# Designing a nanobody against trafficking protein particle complex subunit 2-like protein

The target is trafficking protein particle complex subunit 2-like protein from Hemiptera.

Target sequence: MAVCIAVIGKENAPKYVACYEPEEELDFHYKVHMSLDIIQEKLQPEKRVEDLYLGLLYSTEEHRLYGYVTNTKIKFVVVFKSTSLPRENEIKAMMKNIHSAYIDVICNPFYIPGEMIKSKKFDKSAKSMLTRSSTKEN

Starting nanobody, numbered sequentially along the chain: DVQLVESGGGLVQPGGSLRLSCAASESIPSTTPAAWYRQGPGEQRELVAVIFSEDDPLYADSVKGRFTISRDNAKNMVYLLMSNLRPEDTAVYYCNRGPRAPWGQGTQVTVSS

Every structure here, and every gain, loss or lack of change, is a computational estimate rather than a measurement.

## L58F and N96D

Q: With the starting nanobody as the reference, what do L58F in CDR2 and N96D in CDR3 do?

A: The pair is predicted to be helpful, and this design becomes the reference. The aromatic F58 rests against target L26, as leucine did. D96 adds a negative charge while preserving the packing and hydrogen bonds with target Y30. Elsewhere, binder R45 gains a salt bridge to target E61, while binder Y37 and P99 stop packing against target Y30 and M34, respectively. Neither replacement can be credited alone.

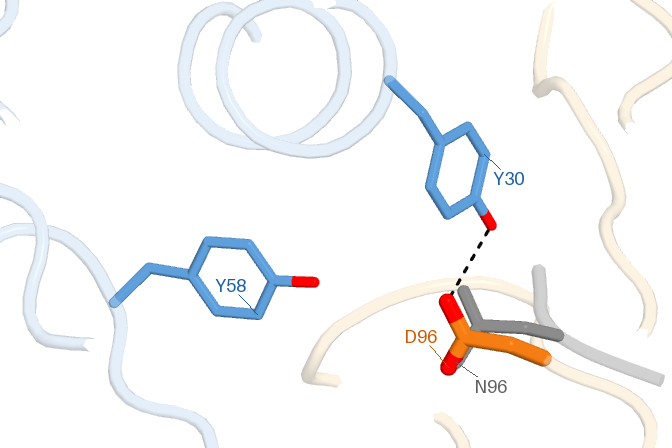
N96D is shown with target Y30 and Y58, with the old side chain gray, the new one orange and target residues blue. The close-ups each come from a single predicted structure, whose polar contacts are dashed; the description keeps to bonds found in a majority of the models.

## P33A and A34D

Q: How does the design fare with P33A and A34D in CDR1?

A: It is far less likely to bind, by the model, so the reference stays. Binder P33 normally sits against target Y30, H33 and M34, and binder A34 grazes Y30. The variant cannot be placed reliably. Losing proline's rigid ring or adding a charge beside this largely nonpolar patch could be responsible.

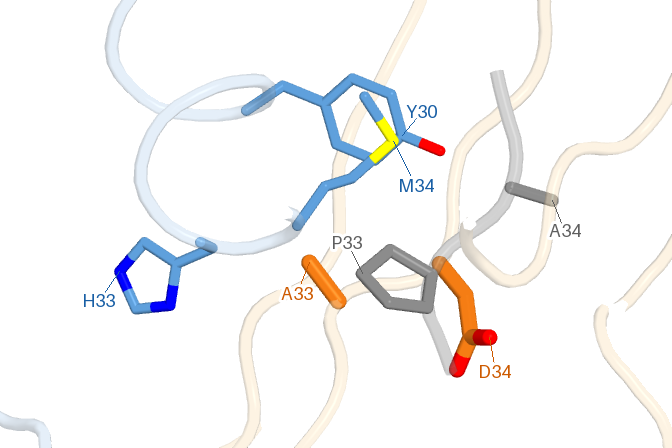
P33A and A34D appear with target Y30, H33 and M34.

## T32R and V50S

Q: What follows from T32R in CDR1 and V50S in CDR2?

A: Together they are predicted to be harmless, and neither is kept. Binder T32 only brushes target M34 and D37, whereas R32 packs against M34 and forms salt bridges with target D37 and E41. The small, polar S50 keeps valine's contact with target Y30 but loses L26. A gain may be offsetting a loss, or both changes may matter little.

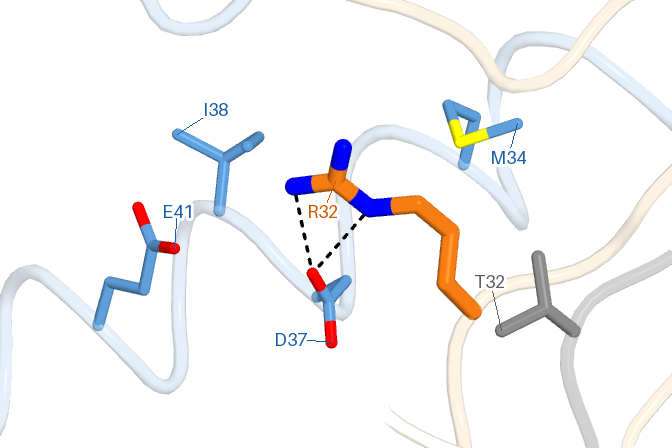
T32R is drawn with target M34, D37, I38 and E41.

## D96G and P99E

Q: What happens when CDR3 receives D96G and P99E?

A: Binding becomes much less likely, by the model, and both are discarded. In the reference, D96 hydrogen-bonds to target Y30, and P99 lies against target I38 and Y58. No dependable arrangement emerges for the variant. Adding glycine and removing proline may loosen the loop, besides sacrificing those side-chain contacts.

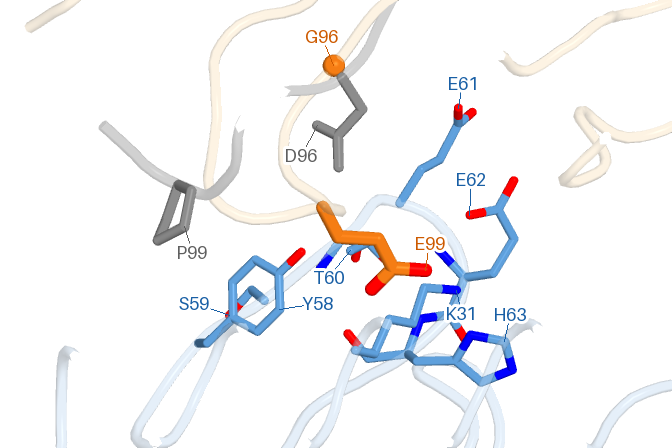
D96G and P99E are laid onto the earlier design's pose, with target K31 and Y58 through H63.

## R100T

Q: What is the effect of R100T alone in CDR3?

A: This replacement is predicted to be very harmful and is dropped. Binder R100 forms a salt bridge with target E41, which a short, uncharged threonine cannot reproduce. The variant's placement is uncertain, suggesting that the charge pair helps anchor this reference.

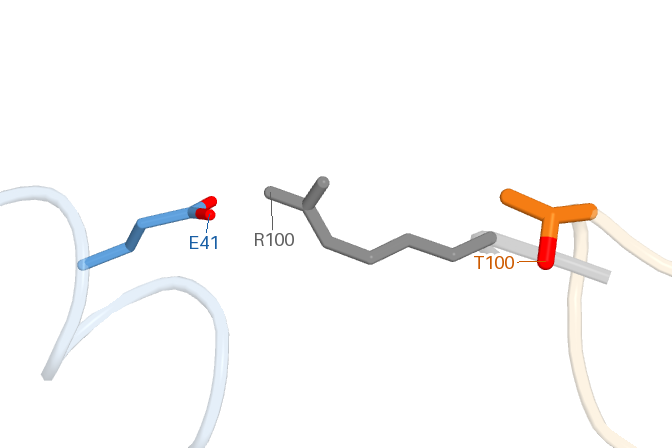
R100T is shown with target E41.

## F52V and D56I

Q: How do F52V and D56I, both in CDR2, compare with the reference?

A: The design is far more likely to bind, by the model, and becomes the new reference. Binder F52 contacts target Y30 and H33, while the smaller V52 keeps only H33. Binder D56 has no consistent partner, but I56 packs against target loop residues A13 and P14, a plausible home for a nonpolar side chain.

The nanobody also shifts. Its S53, E54 and F58 now meet target N12, A13 and H29, respectively. F58 leaves target L26, and the links from binder Y37 to target D27 and binder R45 to target E61 disappear. The benefit may come from this overall repositioning toward the loop.

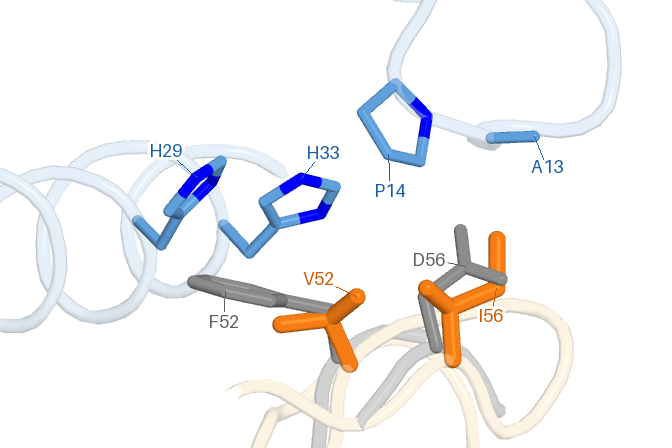
F52V and D56I appear with target A13, P14, H29 and H33, with the old binder laid onto the new pose.

## A35V and D96S

Q: What comes of combining A35V in CDR1 with D96S in CDR3?

A: The combination is predicted to be strongly harmful, leaving the reference in place. V35 still touches target Y30, as alanine did, but S96 loses aspartate's hydrogen bonds and hardly reaches that tyrosine. Binder I56 loses target A13, and binder E54 approaches the similarly charged target E11. A weaker hold on Y30 is a plausible cause, although valine's extra bulk may contribute.

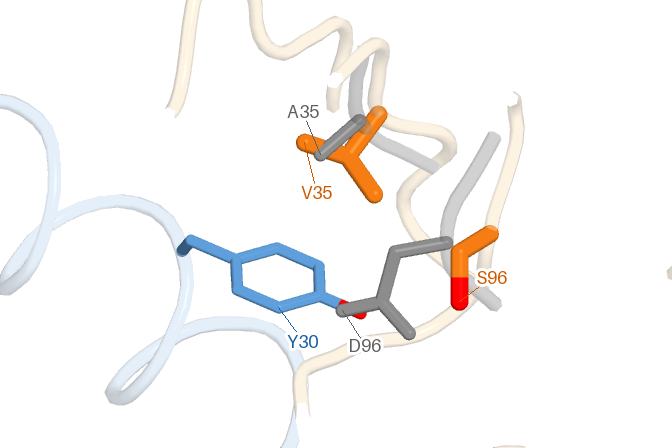
A35V and D96S are drawn with target Y30.

## V50I and I56W

Q: What does enlarging CDR2 side chains through V50I and I56W do?

A: By the model, binding is about as likely as before, so the reference stands. I50 adds target H29 to valine's contacts with L26 and Y30. W56 covers target A13 and P14, just as isoleucine does. Binder S53 gains a hydrogen bond to the backbone of target N12, while binder E54 loses A13. The added bulk brings no evident net benefit.

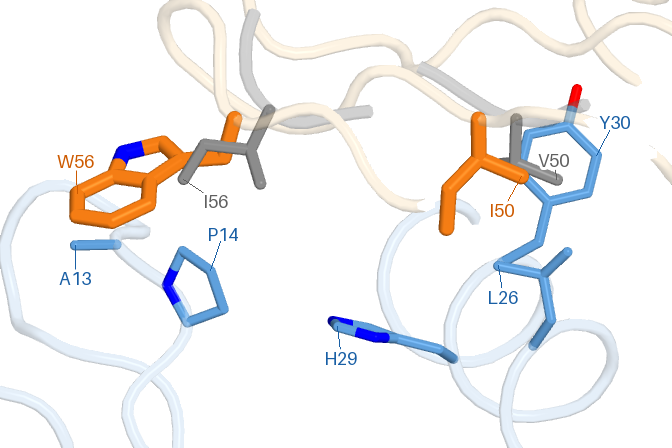
V50I and I56W are shown with target A13, P14, L26, H29 and Y30.

## I56N and D96N

Q: How does the nanobody respond to I56N in CDR2 and D96N in CDR3?

A: These replacements are predicted to be harmless but are not carried forward. N56 retains target P14 and gives up A13. N96 keeps aspartate's packing and hydrogen bonds with target Y30, suggesting that a negative charge is not essential there. Binder G98 adds a backbone hydrogen bond with Y30, while binder S53 and E54 lose their packing against the target loop.

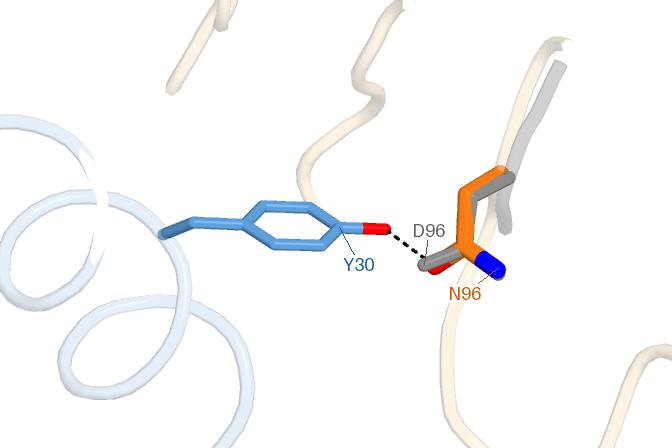
D96N appears with target Y30.

## E54R

Q: What does reversing a CDR2 charge with E54R do?

A: It makes the design more likely to bind, by the model, and R54 joins the reference. Both side chains touch target A13, but arginine also forms a salt bridge with target E11. Since this is the only replacement, the gain belongs to position 54, probably because a positive charge suits that acidic neighbor.

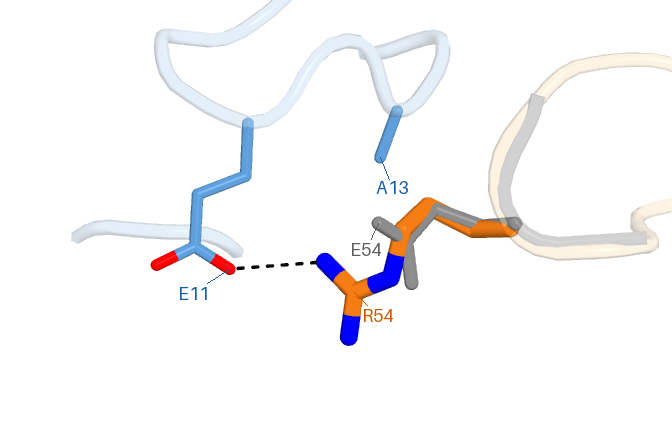
E54R is drawn with target E11 and A13.

## V50I and R54A

Q: Where do V50I and R54A in CDR2 leave the design?

A: The pair is predicted to be harmful and is set aside. I50 again adds target H29 to L26 and Y30, while A54 loses arginine's contacts with target E11 and A13. Because V50I was tolerated in another pairing, the missing arginine is the likelier cause.

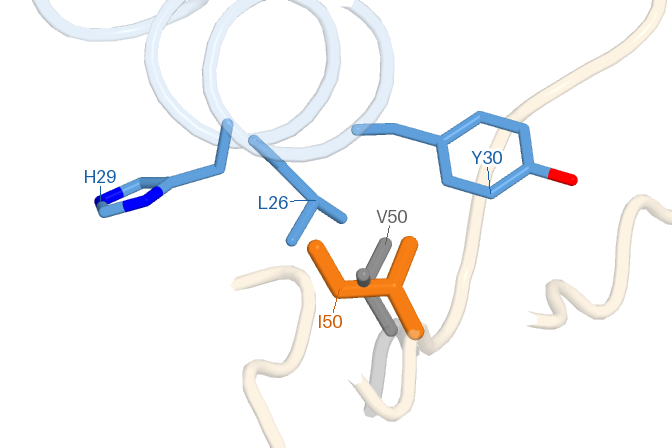
V50I is shown with target L26, H29 and Y30.

## S53Q

Q: What results from lengthening a polar CDR2 side chain with S53Q?

A: The design is much less likely to bind, by the model, so serine stays. Q53 keeps serine's packing against target N12 and even adds a hydrogen bond to it, while binder R54 stops packing against target A13. These contacts do not readily explain so large a setback.

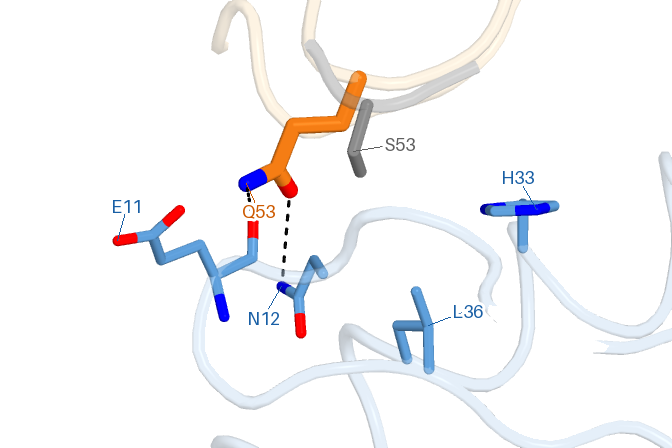
S53Q appears with target E11, N12, H33 and L36.

## F58Y and D96W

Q: How do F58Y in CDR2 and D96W in CDR3 work out?

A: They are predicted to be very harmful together, and neither is adopted. In the reference, F58 lies against target P14 and H29, and D96 hydrogen-bonds to target Y30. The variant has no trustworthy placement. Tryptophan may be too large for the space beside Y30, though binder Y58 could share the blame.

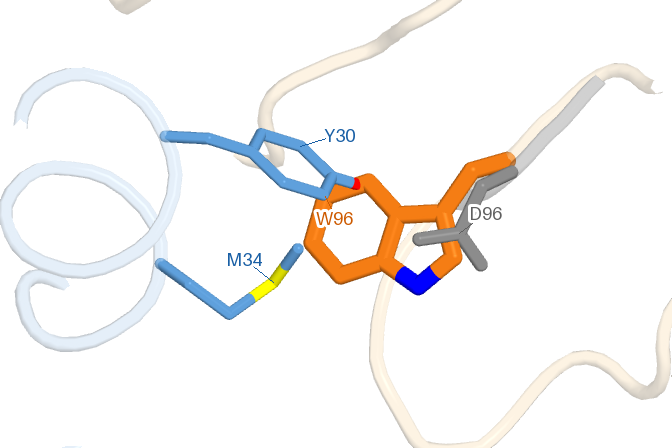
D96W is laid onto the earlier design's pose, with target Y30 and M34.

## I56V and G98S

Q: What is the outcome of I56V in CDR2 with G98S in CDR3?

A: The modelled likelihood of binding hardly moves, and the reference is retained. V56 touches target P14 as isoleucine does, and S98, like glycine, only skims target Y30 and M34. Both positions seem to accept these modest changes in size.

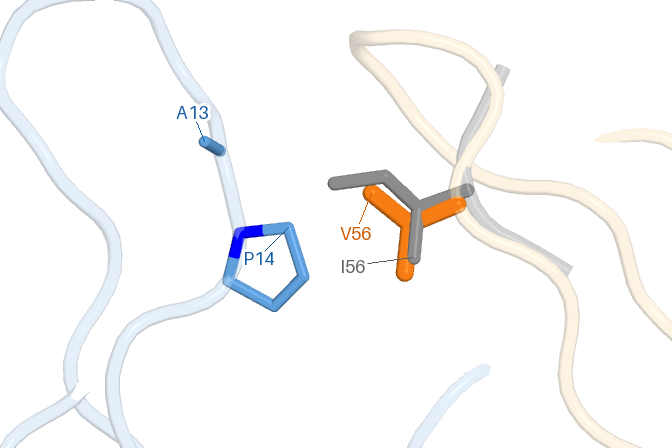
I56V is drawn with target A13 and P14.

## F58L and D96N

Q: What happens when F58L and D96N restore the starting residues at these positions?

A: The reversal is predicted to be harmful and is not kept. Binder L58 holds on to target H29 but loses phenylalanine's contact with P14. Binder N96 preserves the interactions with target Y30. Given that D96N was tolerated alongside I56N, the lost aromatic ring is the more plausible explanation.

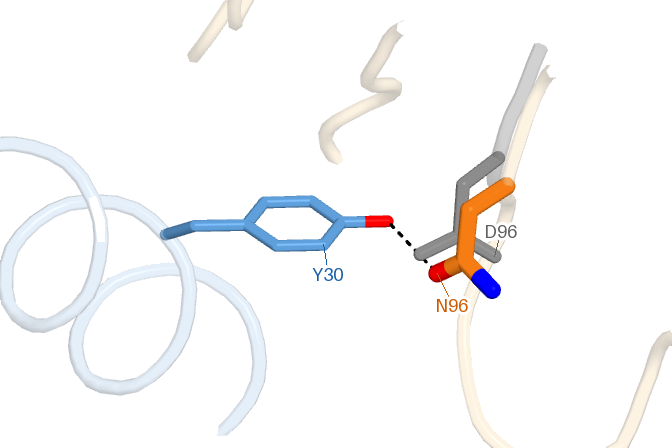
D96N is shown with target Y30.

## V52F and R54A

Q: How does a design with V52F and R54A in CDR2 fare?

A: By the model, it is far less likely to bind, and the reference holds. Binder V52 ordinarily contacts target P14 and H33, while R54 engages target E11 and A13. The variant's position cannot be established. The setback exceeds that of R54A with V50I, hinting that phenylalanine fits poorly at 52 once CDR2 lies against the target loop.

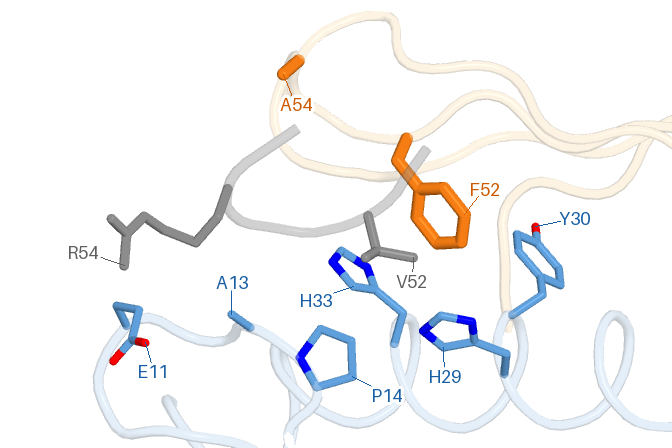
V52F and R54A appear with target E11, A13, P14, H29, Y30 and H33.

## F58Y

Q: What does F58Y in CDR2 do by itself?

A: The replacement is predicted to be harmful, so phenylalanine remains. Binder Y58 still meets target H29 but no longer packs against P14. Its added hydroxyl may force the ring to sit differently. The penalty is smaller than with F58Y and D96W together, suggesting that tryptophan did further damage.

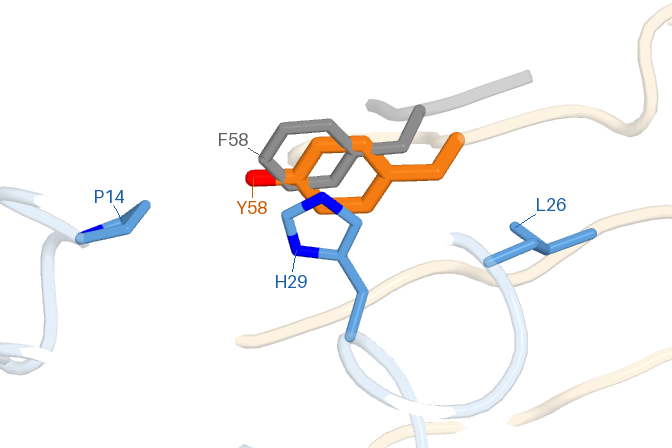
F58Y is drawn with target P14, L26 and H29.

## V50L and F58W

Q: What do V50L and F58W in CDR2 do together?

A: They leave the design much less likely to bind, by the model, and are rejected. L50 adds target H29 to valine's contacts, while W58 keeps H29 but loses target P14. The nanobody shifts, losing the hydrogen bond from its T32 to target D37, the packing of its L47 against target D27, and the backbone hydrogen bond between its D96 and target Y30. Either larger side chain may be pushing it out of position.

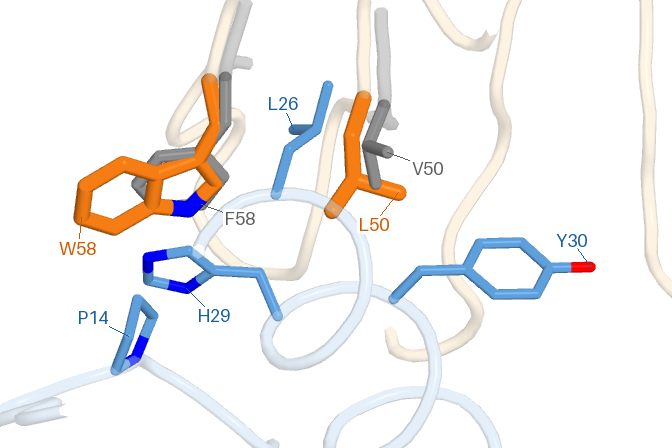
V50L and F58W are shown with target P14, L26, H29 and Y30.

## What this target wants from a binder

The best design overall carries F52V, E54R, D56I, L58F and N96D. By the model, it is far more likely to bind than the starting nanobody, and its interface is predicted with confidence.

Final sequence: DVQLVESGGGLVQPGGSLRLSCAASESIPSTTPAAWYRQGPGEQRELVAVIVSRDIPFYADSVKGRFTISRDNAKNMVYLLMSNLRPEDTAVYYCDRGPRAPWGQGTQVTVSS

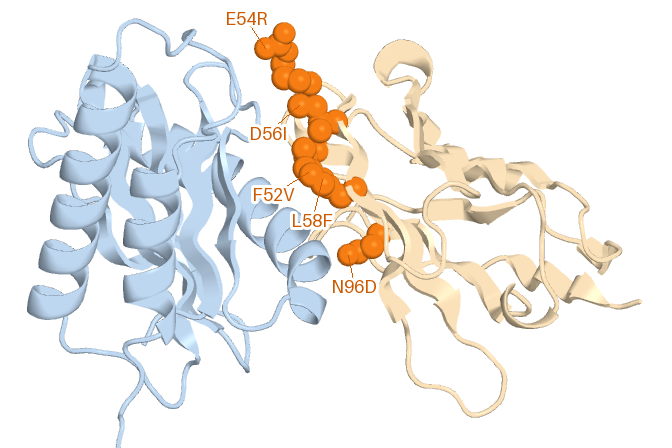
The whole final complex shows the target in pale blue and the binder in pale orange, with side chains that differ from the start as orange spheres.

The predictions favor a binder that surrounds target Y30 on the helix while also engaging the target loop from E11 to P14. On the helix, binder P33, A35, L47 and V50 supply nonpolar packing, and T32 hydrogen-bonds to target D37. Binder position 96 favors aspartate or asparagine, both of which hydrogen-bond to Y30.

Toward the loop, the predictions favor a compact valine at binder position 52, serine at 53, a positive arginine at 54 facing target E11, and phenylalanine at 58 spanning target P14 and H29. Position 56 is more permissive: isoleucine is retained, but designs with valine, tryptophan or asparagine fare similarly.

The predictions argue against glutamine at 53, tyrosine at 58 and R100T, although the last was tested only before the nanobody shifted toward the loop. With less certainty, because the replacements came in pairs, they also disfavor P33A with A34D, alanine at 54, leucine or tryptophan at 58, and glycine, serine or tryptophan at 96. Extra contacts alone do not reliably improve predicted binding.